# Reading a minibinder interface on a Methanocella peroxiredoxin

An aspartate set among threonines marks the site on this target, a thioredoxin-dependent peroxiredoxin from Methanocella. Around its loop lie an arginine-bearing segment and another acidic stretch.

Target sequence: MRKAVDVNSNAPEFAARDVRGTEFNIATFRGRNNLVIFFYRNSRCQTCREELKNLADYYGYISQQDGEVVAISTDNLDEAKNLAVDLKLPFRVISDPEHRIADLYGVFDTTTDTAYPALFLIDKNGVVRYRKIIEGLNDLVPGSDVANRLRDMGPGMGSHGGFNPRPSP

The binder is a 74-residue minibinder that faces the site with two helices and the loop between them.

Starting sequence: GYAEEEAQLTRELEALEQELAELKRQGKYGTPAWNAAADAYHAREERRVLRRRMKRDLEEIRAGRPPRHGRIKQ

Predicted complex (target, then binder):
Amino acid sequence: MRKAVDVNSNAPEFAARDVRGTEFNIATFRGRNNLVIFFYRNSRCQTCREELKNLADYYGYISQQDGEVVAISTDNLDEAKNLAVDLKLPFRVISDPEHRIADLYGVFDTTTDTAYPALFLIDKNGVVRYRKIIEGLNDLVPGSDVANRLRDMGPGMGSHGGFNPRPSP
Amino acid sequence: GYAEEEAQLTRELEALEQELAELKRQGKYGTPAWNAAADAYHAREERRVLRRRMKRDLEEIRAGRPPRHGRIKQ
């Protein structure tokens, strides 16, 4: 099993082409965007489709927090394209059929050769600030919660090793 | 009851895992048969997770503790 990507660690870097043929390089977002990565199991996964709709519905609010969204699965290119069209996704989708990116993030499921549904929020310094494995419909993360979490992340306050106890809302 | 459903889901998951392994050995990865078995596996896996979580939540409520289930503290 590949080493887990922990909260407060650097997000593994990768580059890939999205389903539209445009290069996606995670490093280009440093200093510019917060990043929402959602790994989805496949185009048939109903729990995944609901979370994708949550993200799509709140994409405007996520963008207001300088957020960009990318959805990644081990589906082939055609399956990933069809999902993006079917759900009218306003964000980028990546087909990772050789599970290279899923392995980097420690979310590859060898039983079915799919990615575990998982949400990662990455700040502008490229640091993972939130990680959740979505194990069913009761684990869905509302799009408003994603947007609020991006707003609350700020410019990497904990990256200097200082202690900062925060009261929860 | 609950214990019988848990045992049944576990047996079904084991059988589906064996079916997936056999389909892979036959070179049938990615076929409709593979996809159907994988979908069935994941549906039952999600149901078992949900059932286990519900049982744990009830035990925490009866013990007077707030549920920790589904919450990530970072």

All structures here are modelled, and every binding effect is predicted from them rather than measured. Each trial makes one or more swaps in the baseline, the best binder so far.

## Trial 1: Y29→F

The Y29→F swap is predicted to leave the stability of the complex about unchanged. Either ring at this binder loop position rests against target D113, so the tyrosine hydroxyl seems dispensable. Binder Y41 also gains contact with target T112, without evident benefit. The baseline keeps Y29.

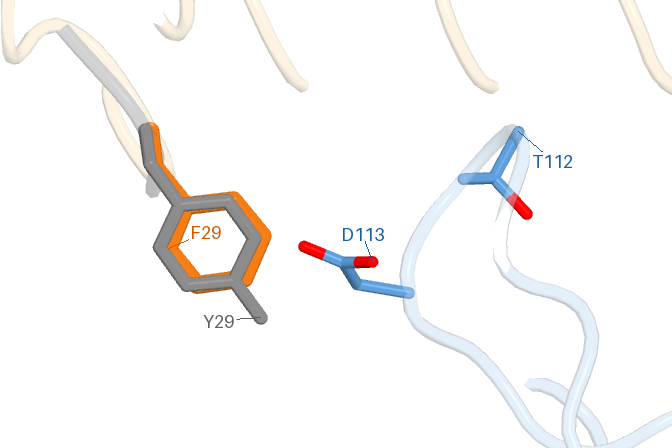
Y29→F near target T112 and D113, with the old side chain gray, the new one orange and target residues blue. The close-ups each come from a single predicted structure, whose polar contacts are dashed; some don't hold up in repeat predictions, and the text doesn't count them.

## Trial 2: K24→G

The K24→G variant performs far worse than the baseline in the prediction. In helix 1, binder K24 forms a salt bridge with target D113, while the variant cannot be placed reliably. Glycine removes the charge and tends to loosen helices, and either could account for the loss. K24 stays.

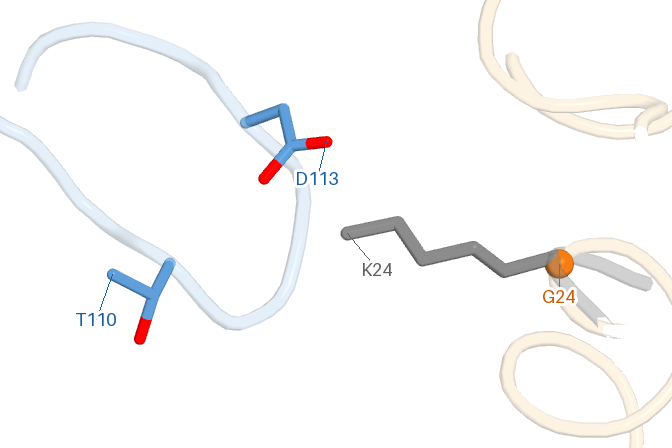
K24→G laid onto the baseline pose, with target T110 and D113.

## Trial 3: H42→W + R52→E

Following H42→W + R52→E, predicted affinity decreases sharply. Both swaps lie in helix 2, where binder H42 packs against and hydrogen-bonds to target R41 and T112, and binder R52 has no regular partner. The variant's orientation is uncertain. Tryptophan may be too bulky for this polar spot, although the charge reversal could also contribute. Neither swap is kept.

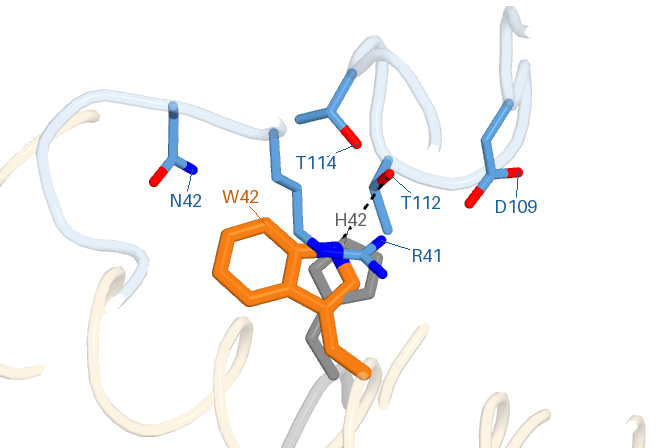
H42→W among target R41, N42, D109, T112 and T114.

## Trial 4: D39→W + I72→Y

With D39→W + I72→Y in place, the modelled binder falls far short of the baseline. D39, in helix 2, makes a salt bridge with target R44, whereas I72, in the binder's tail, makes no lasting contact. No convincing arrangement emerges for the variant. Losing the charge pair is a plausible cause, but the swaps are not tested separately. Both are dropped.

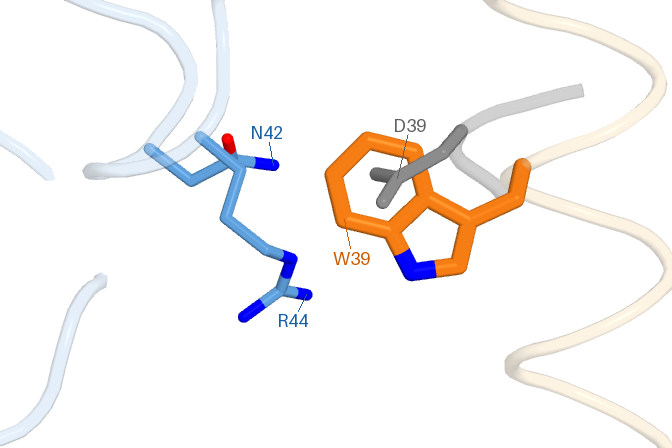
D39→W beside target N42 and R44.

## Trial 5: L20→F

The L20→F swap is predicted to destabilize the complex greatly. Binder L20, in helix 1, only grazes target T111 and T112, yet its replacement leaves no dependable binding geometry. A rigid ring may fit poorly where the binder's helices meet the target loop. Leucine is retained.

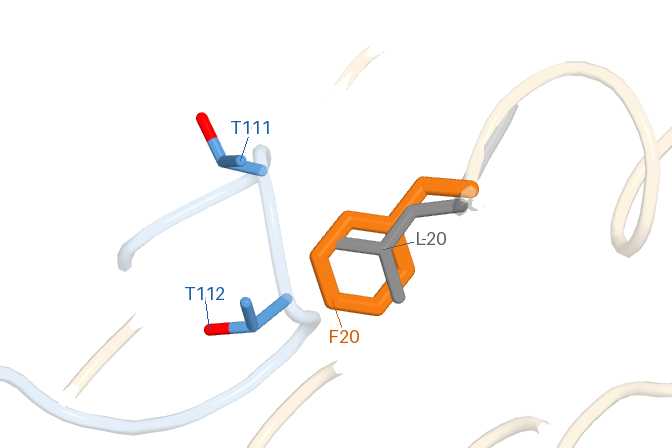
L20→F overlaid on the baseline pose, near target T111 and T112.

## Trial 6: N35→D

Against the target, the N35→D variant is computed to perform on par with the baseline. Binder N35, in helix 2, lies against target R44, and aspartate keeps that contact while adding a salt bridge. Elsewhere, binder Y41 reaches target T112 and binder E46 loses its packing against target G136. The new charge pair may only repay the cost of shedding water. The baseline is unchanged.

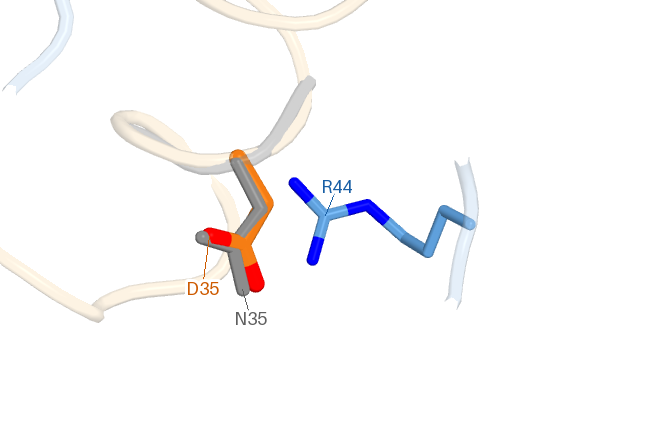
N35→D next to target R44.

## Trial 7: N35→W + E46→L

Expected affinity decreases after N35→W + E46→L. In the baseline's helix 2, N35 touches target R44, while E46 hydrogen-bonds to target T47 and rests on target G136. The variant's contacts cannot be assigned with confidence. Leucine's side chain cannot make that hydrogen bond, and tryptophan may crowd the arginine, so either could be responsible. Neither carries forward.

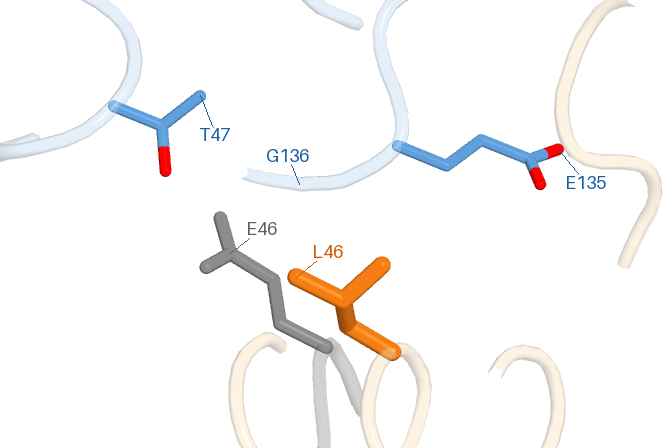
E46→L laid onto the baseline pose, with target T47, E135 and G136.

## Trial 8: L50→R + Q74→R

With L50→R + Q74→R, the binder is predicted to underperform the baseline. Position 50 in helix 2 just brushes target N138 before and after, and tail position 74 has no steady partner in either design. The contacts do not explain this result. Both swaps are set aside.

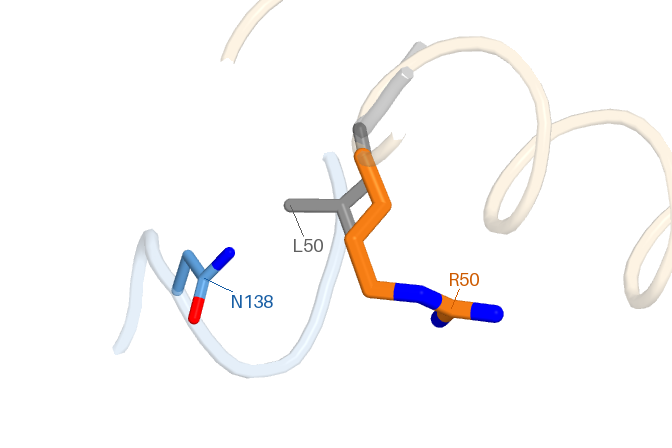
L50→R near target N138.

## Trial 9: D39→I + E46→Q

The computed outcome of D39→I + E46→Q is a much less stable complex. These helix 2 swaps remove the acids that meet target R44 and T47, and the variant finds no clear seat. Isoleucine cannot form a salt bridge, while glutamine can still hydrogen-bond but lacks charge. Together with trials 4 and 7, this suggests the acids matter, though neither is ever changed alone. Both acids stay.

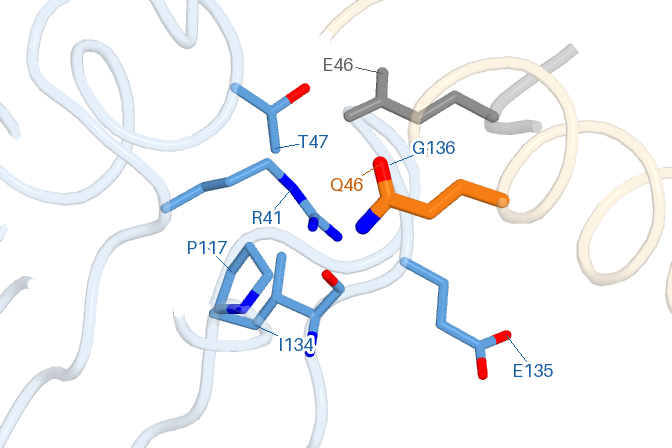
E46→Q overlaid on the baseline pose, with target residues including R41, T47, E135 and G136.

## Trial 10: V49→A

The V49→A variant is predicted to perform far worse than the baseline. Binder V49, in helix 2, packs against target E135, and with alanine the model yields no trustworthy placement. Even glutamate offers a nonpolar stretch of side chain, which alanine is probably too short to cover. Valine remains.

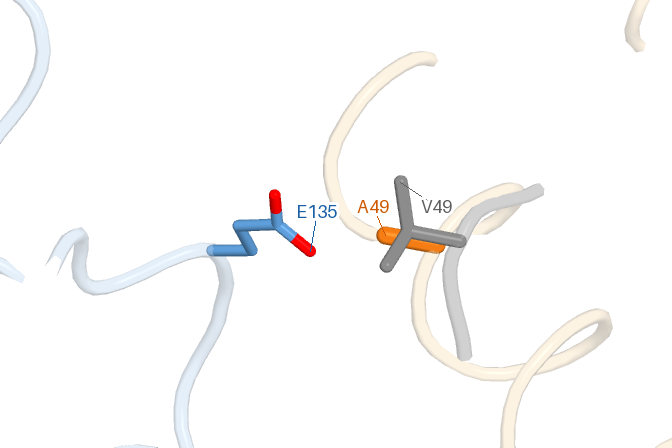
V49→A laid onto the baseline pose, beside target E135.

## Trial 11: Y41→R + G70→P

Modelled affinity drops steeply following Y41→R + G70→P. Binder Y41, in helix 2, leans on target T111, while G70 in the tail has no consistent contact. How the variant would bind is unresolved. Arginine may be a poor substitute for the ring's packing surface, but an effect of proline on the backbone cannot be excluded. The baseline stands.

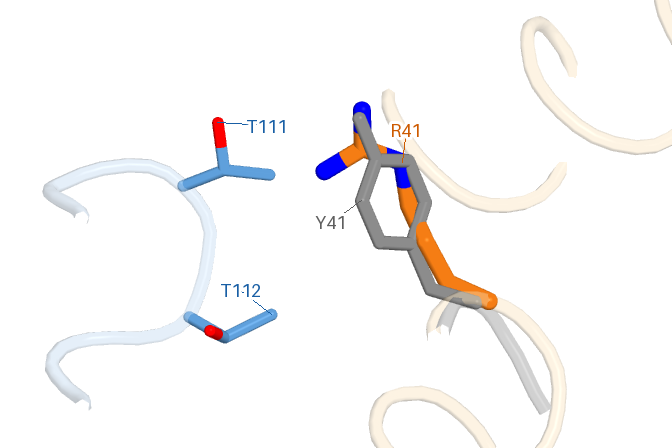
Y41→R overlaid on the baseline pose, with target T111 and T112.

## Trial 12: L20→M + Q74→M

Carrying L20→M + Q74→M, the binder is expected to trail the baseline by a wide margin. Binder L20 lightly touches target T111 and T112, the tail's Q74 has no stable contact, and the variant settles into no reliable pose. Alongside trial 5, this hints that leucine's branched shape matters, although the second swap clouds the inference. Neither is adopted.

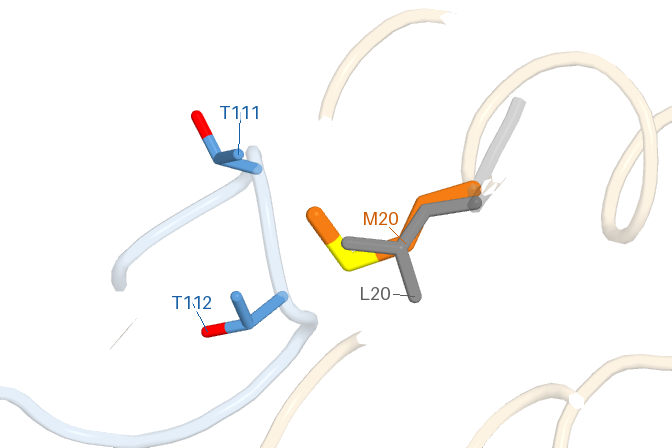
L20→M near target T111 and T112.

## Trial 13: E17→F

The E17→F swap strongly destabilizes the predicted complex. Binder E17, in helix 1, sits against target T111, whereas the variant has no well-defined position. This spot may suit a flexible, polar side chain better than a stiff hydrophobic ring. E17 stays.

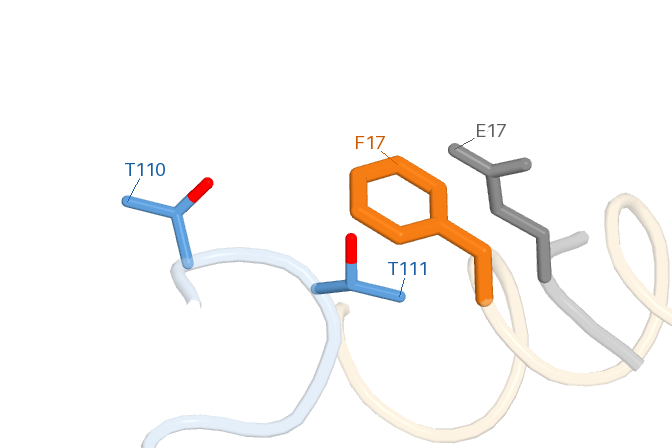
E17→F beside target T110 and T111.

## Trial 14: H42→N

In the model, the H42→N variant fares far worse than the baseline. Histidine offers both packing and hydrogen bonds to target R41 and T112, and no credible docking remains with asparagine. Since a smaller polar residue fails here and a larger ring features in the loss in trial 3, the position probably needs histidine's combination of size and polarity. H42 is kept.

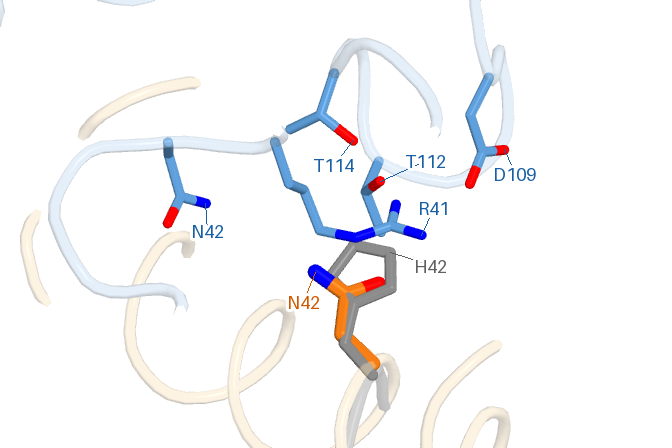
H42→N laid onto the baseline pose, among target R41, N42, D109, T112 and T114.

## Trial 15: A38→V

Following A38→V, predicted affinity increases greatly over the baseline. Both alanine and valine pack against target T112 from helix 2, but the neighbouring contacts shift. Binder H42 gives up its hydrogen bond to target R41 and gains a hydrogen bond and packing with target T114. Binder Y41 also touches target T112, though that brings no evident gain in trials 1 and 6.

Valine's two extra methyl groups plausibly fill space against the threonine loop and help seat the histidine. This variant becomes the baseline.

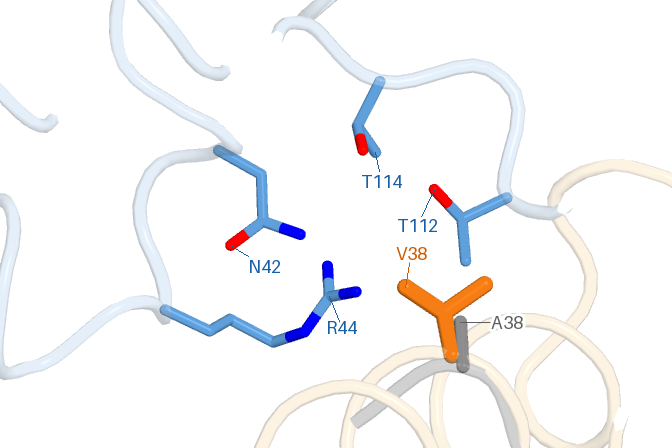
A38→V with target N42, R44, T112 and T114.

## Trial 16: Y29→K + R71→L

With Y29→K + R71→L added, the binder is predicted to outbind the V38 baseline. In the binder's loop, lysine preserves tyrosine's packing against target D113 and adds a salt bridge. In the tail, R71 has no steady contact, while L71 skims target N138. Since the uncharged swap in trial 1 makes little difference, the new charge pair is a reasonable explanation, but its share is not isolated. Both swaps carry forward.

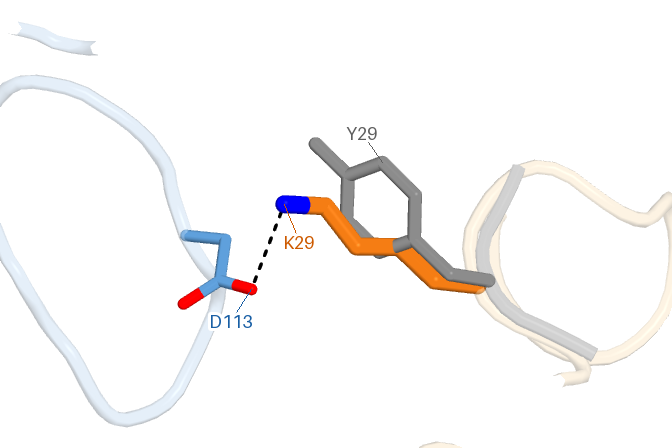
Y29→K beside target D113.

## What this target wants from a binder

The best design overall carries Y29→K + A38→V + R71→L. It is predicted to bind far better than the start, and its interface is modelled with confidence.

Final sequence: GYAEEEAQLTRELEALEQELAELKRQGKKGTPAWNAAVDAYHAREERRVLRRRMKRDLEEIRAGRPPRHGLIKQ

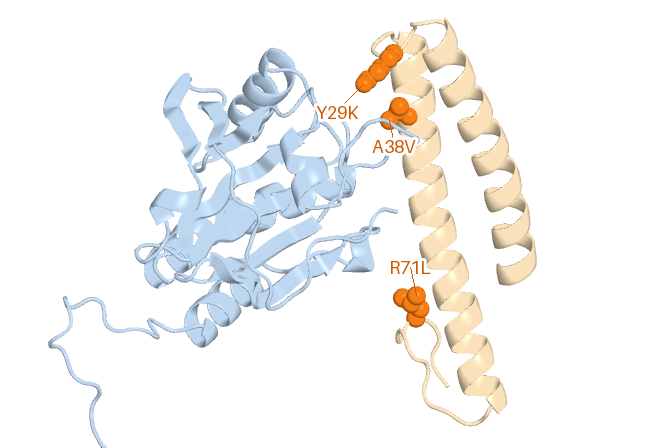
The whole final complex, with the target pale blue, the binder pale orange and side chains that differ from the start as orange spheres.

The predictions favor a close fit around the target's threonine loop. Binder V38 supplies a compact branched side chain against target T112, and binder H42 hydrogen-bonds to target T112 and T114. Binder E17, L20 and the ring of Y41 cover target T111.

Around that center, they favor complementary charges: binder K24 and K29 at target D113, binder D39 at target R44, and binder E46 at target R41, with a hydrogen bond to target T47. Binder V49 adds nonpolar packing against target E135. Binder W34, E45 and R53 also contact the target, but their importance is untested.

The predictions argue against shrinking binder K24, H42 or V49, or placing phenylalanine at positions 17 or 20. Paired swaps suggest, less firmly, preserving binder D39, Y41 and E46.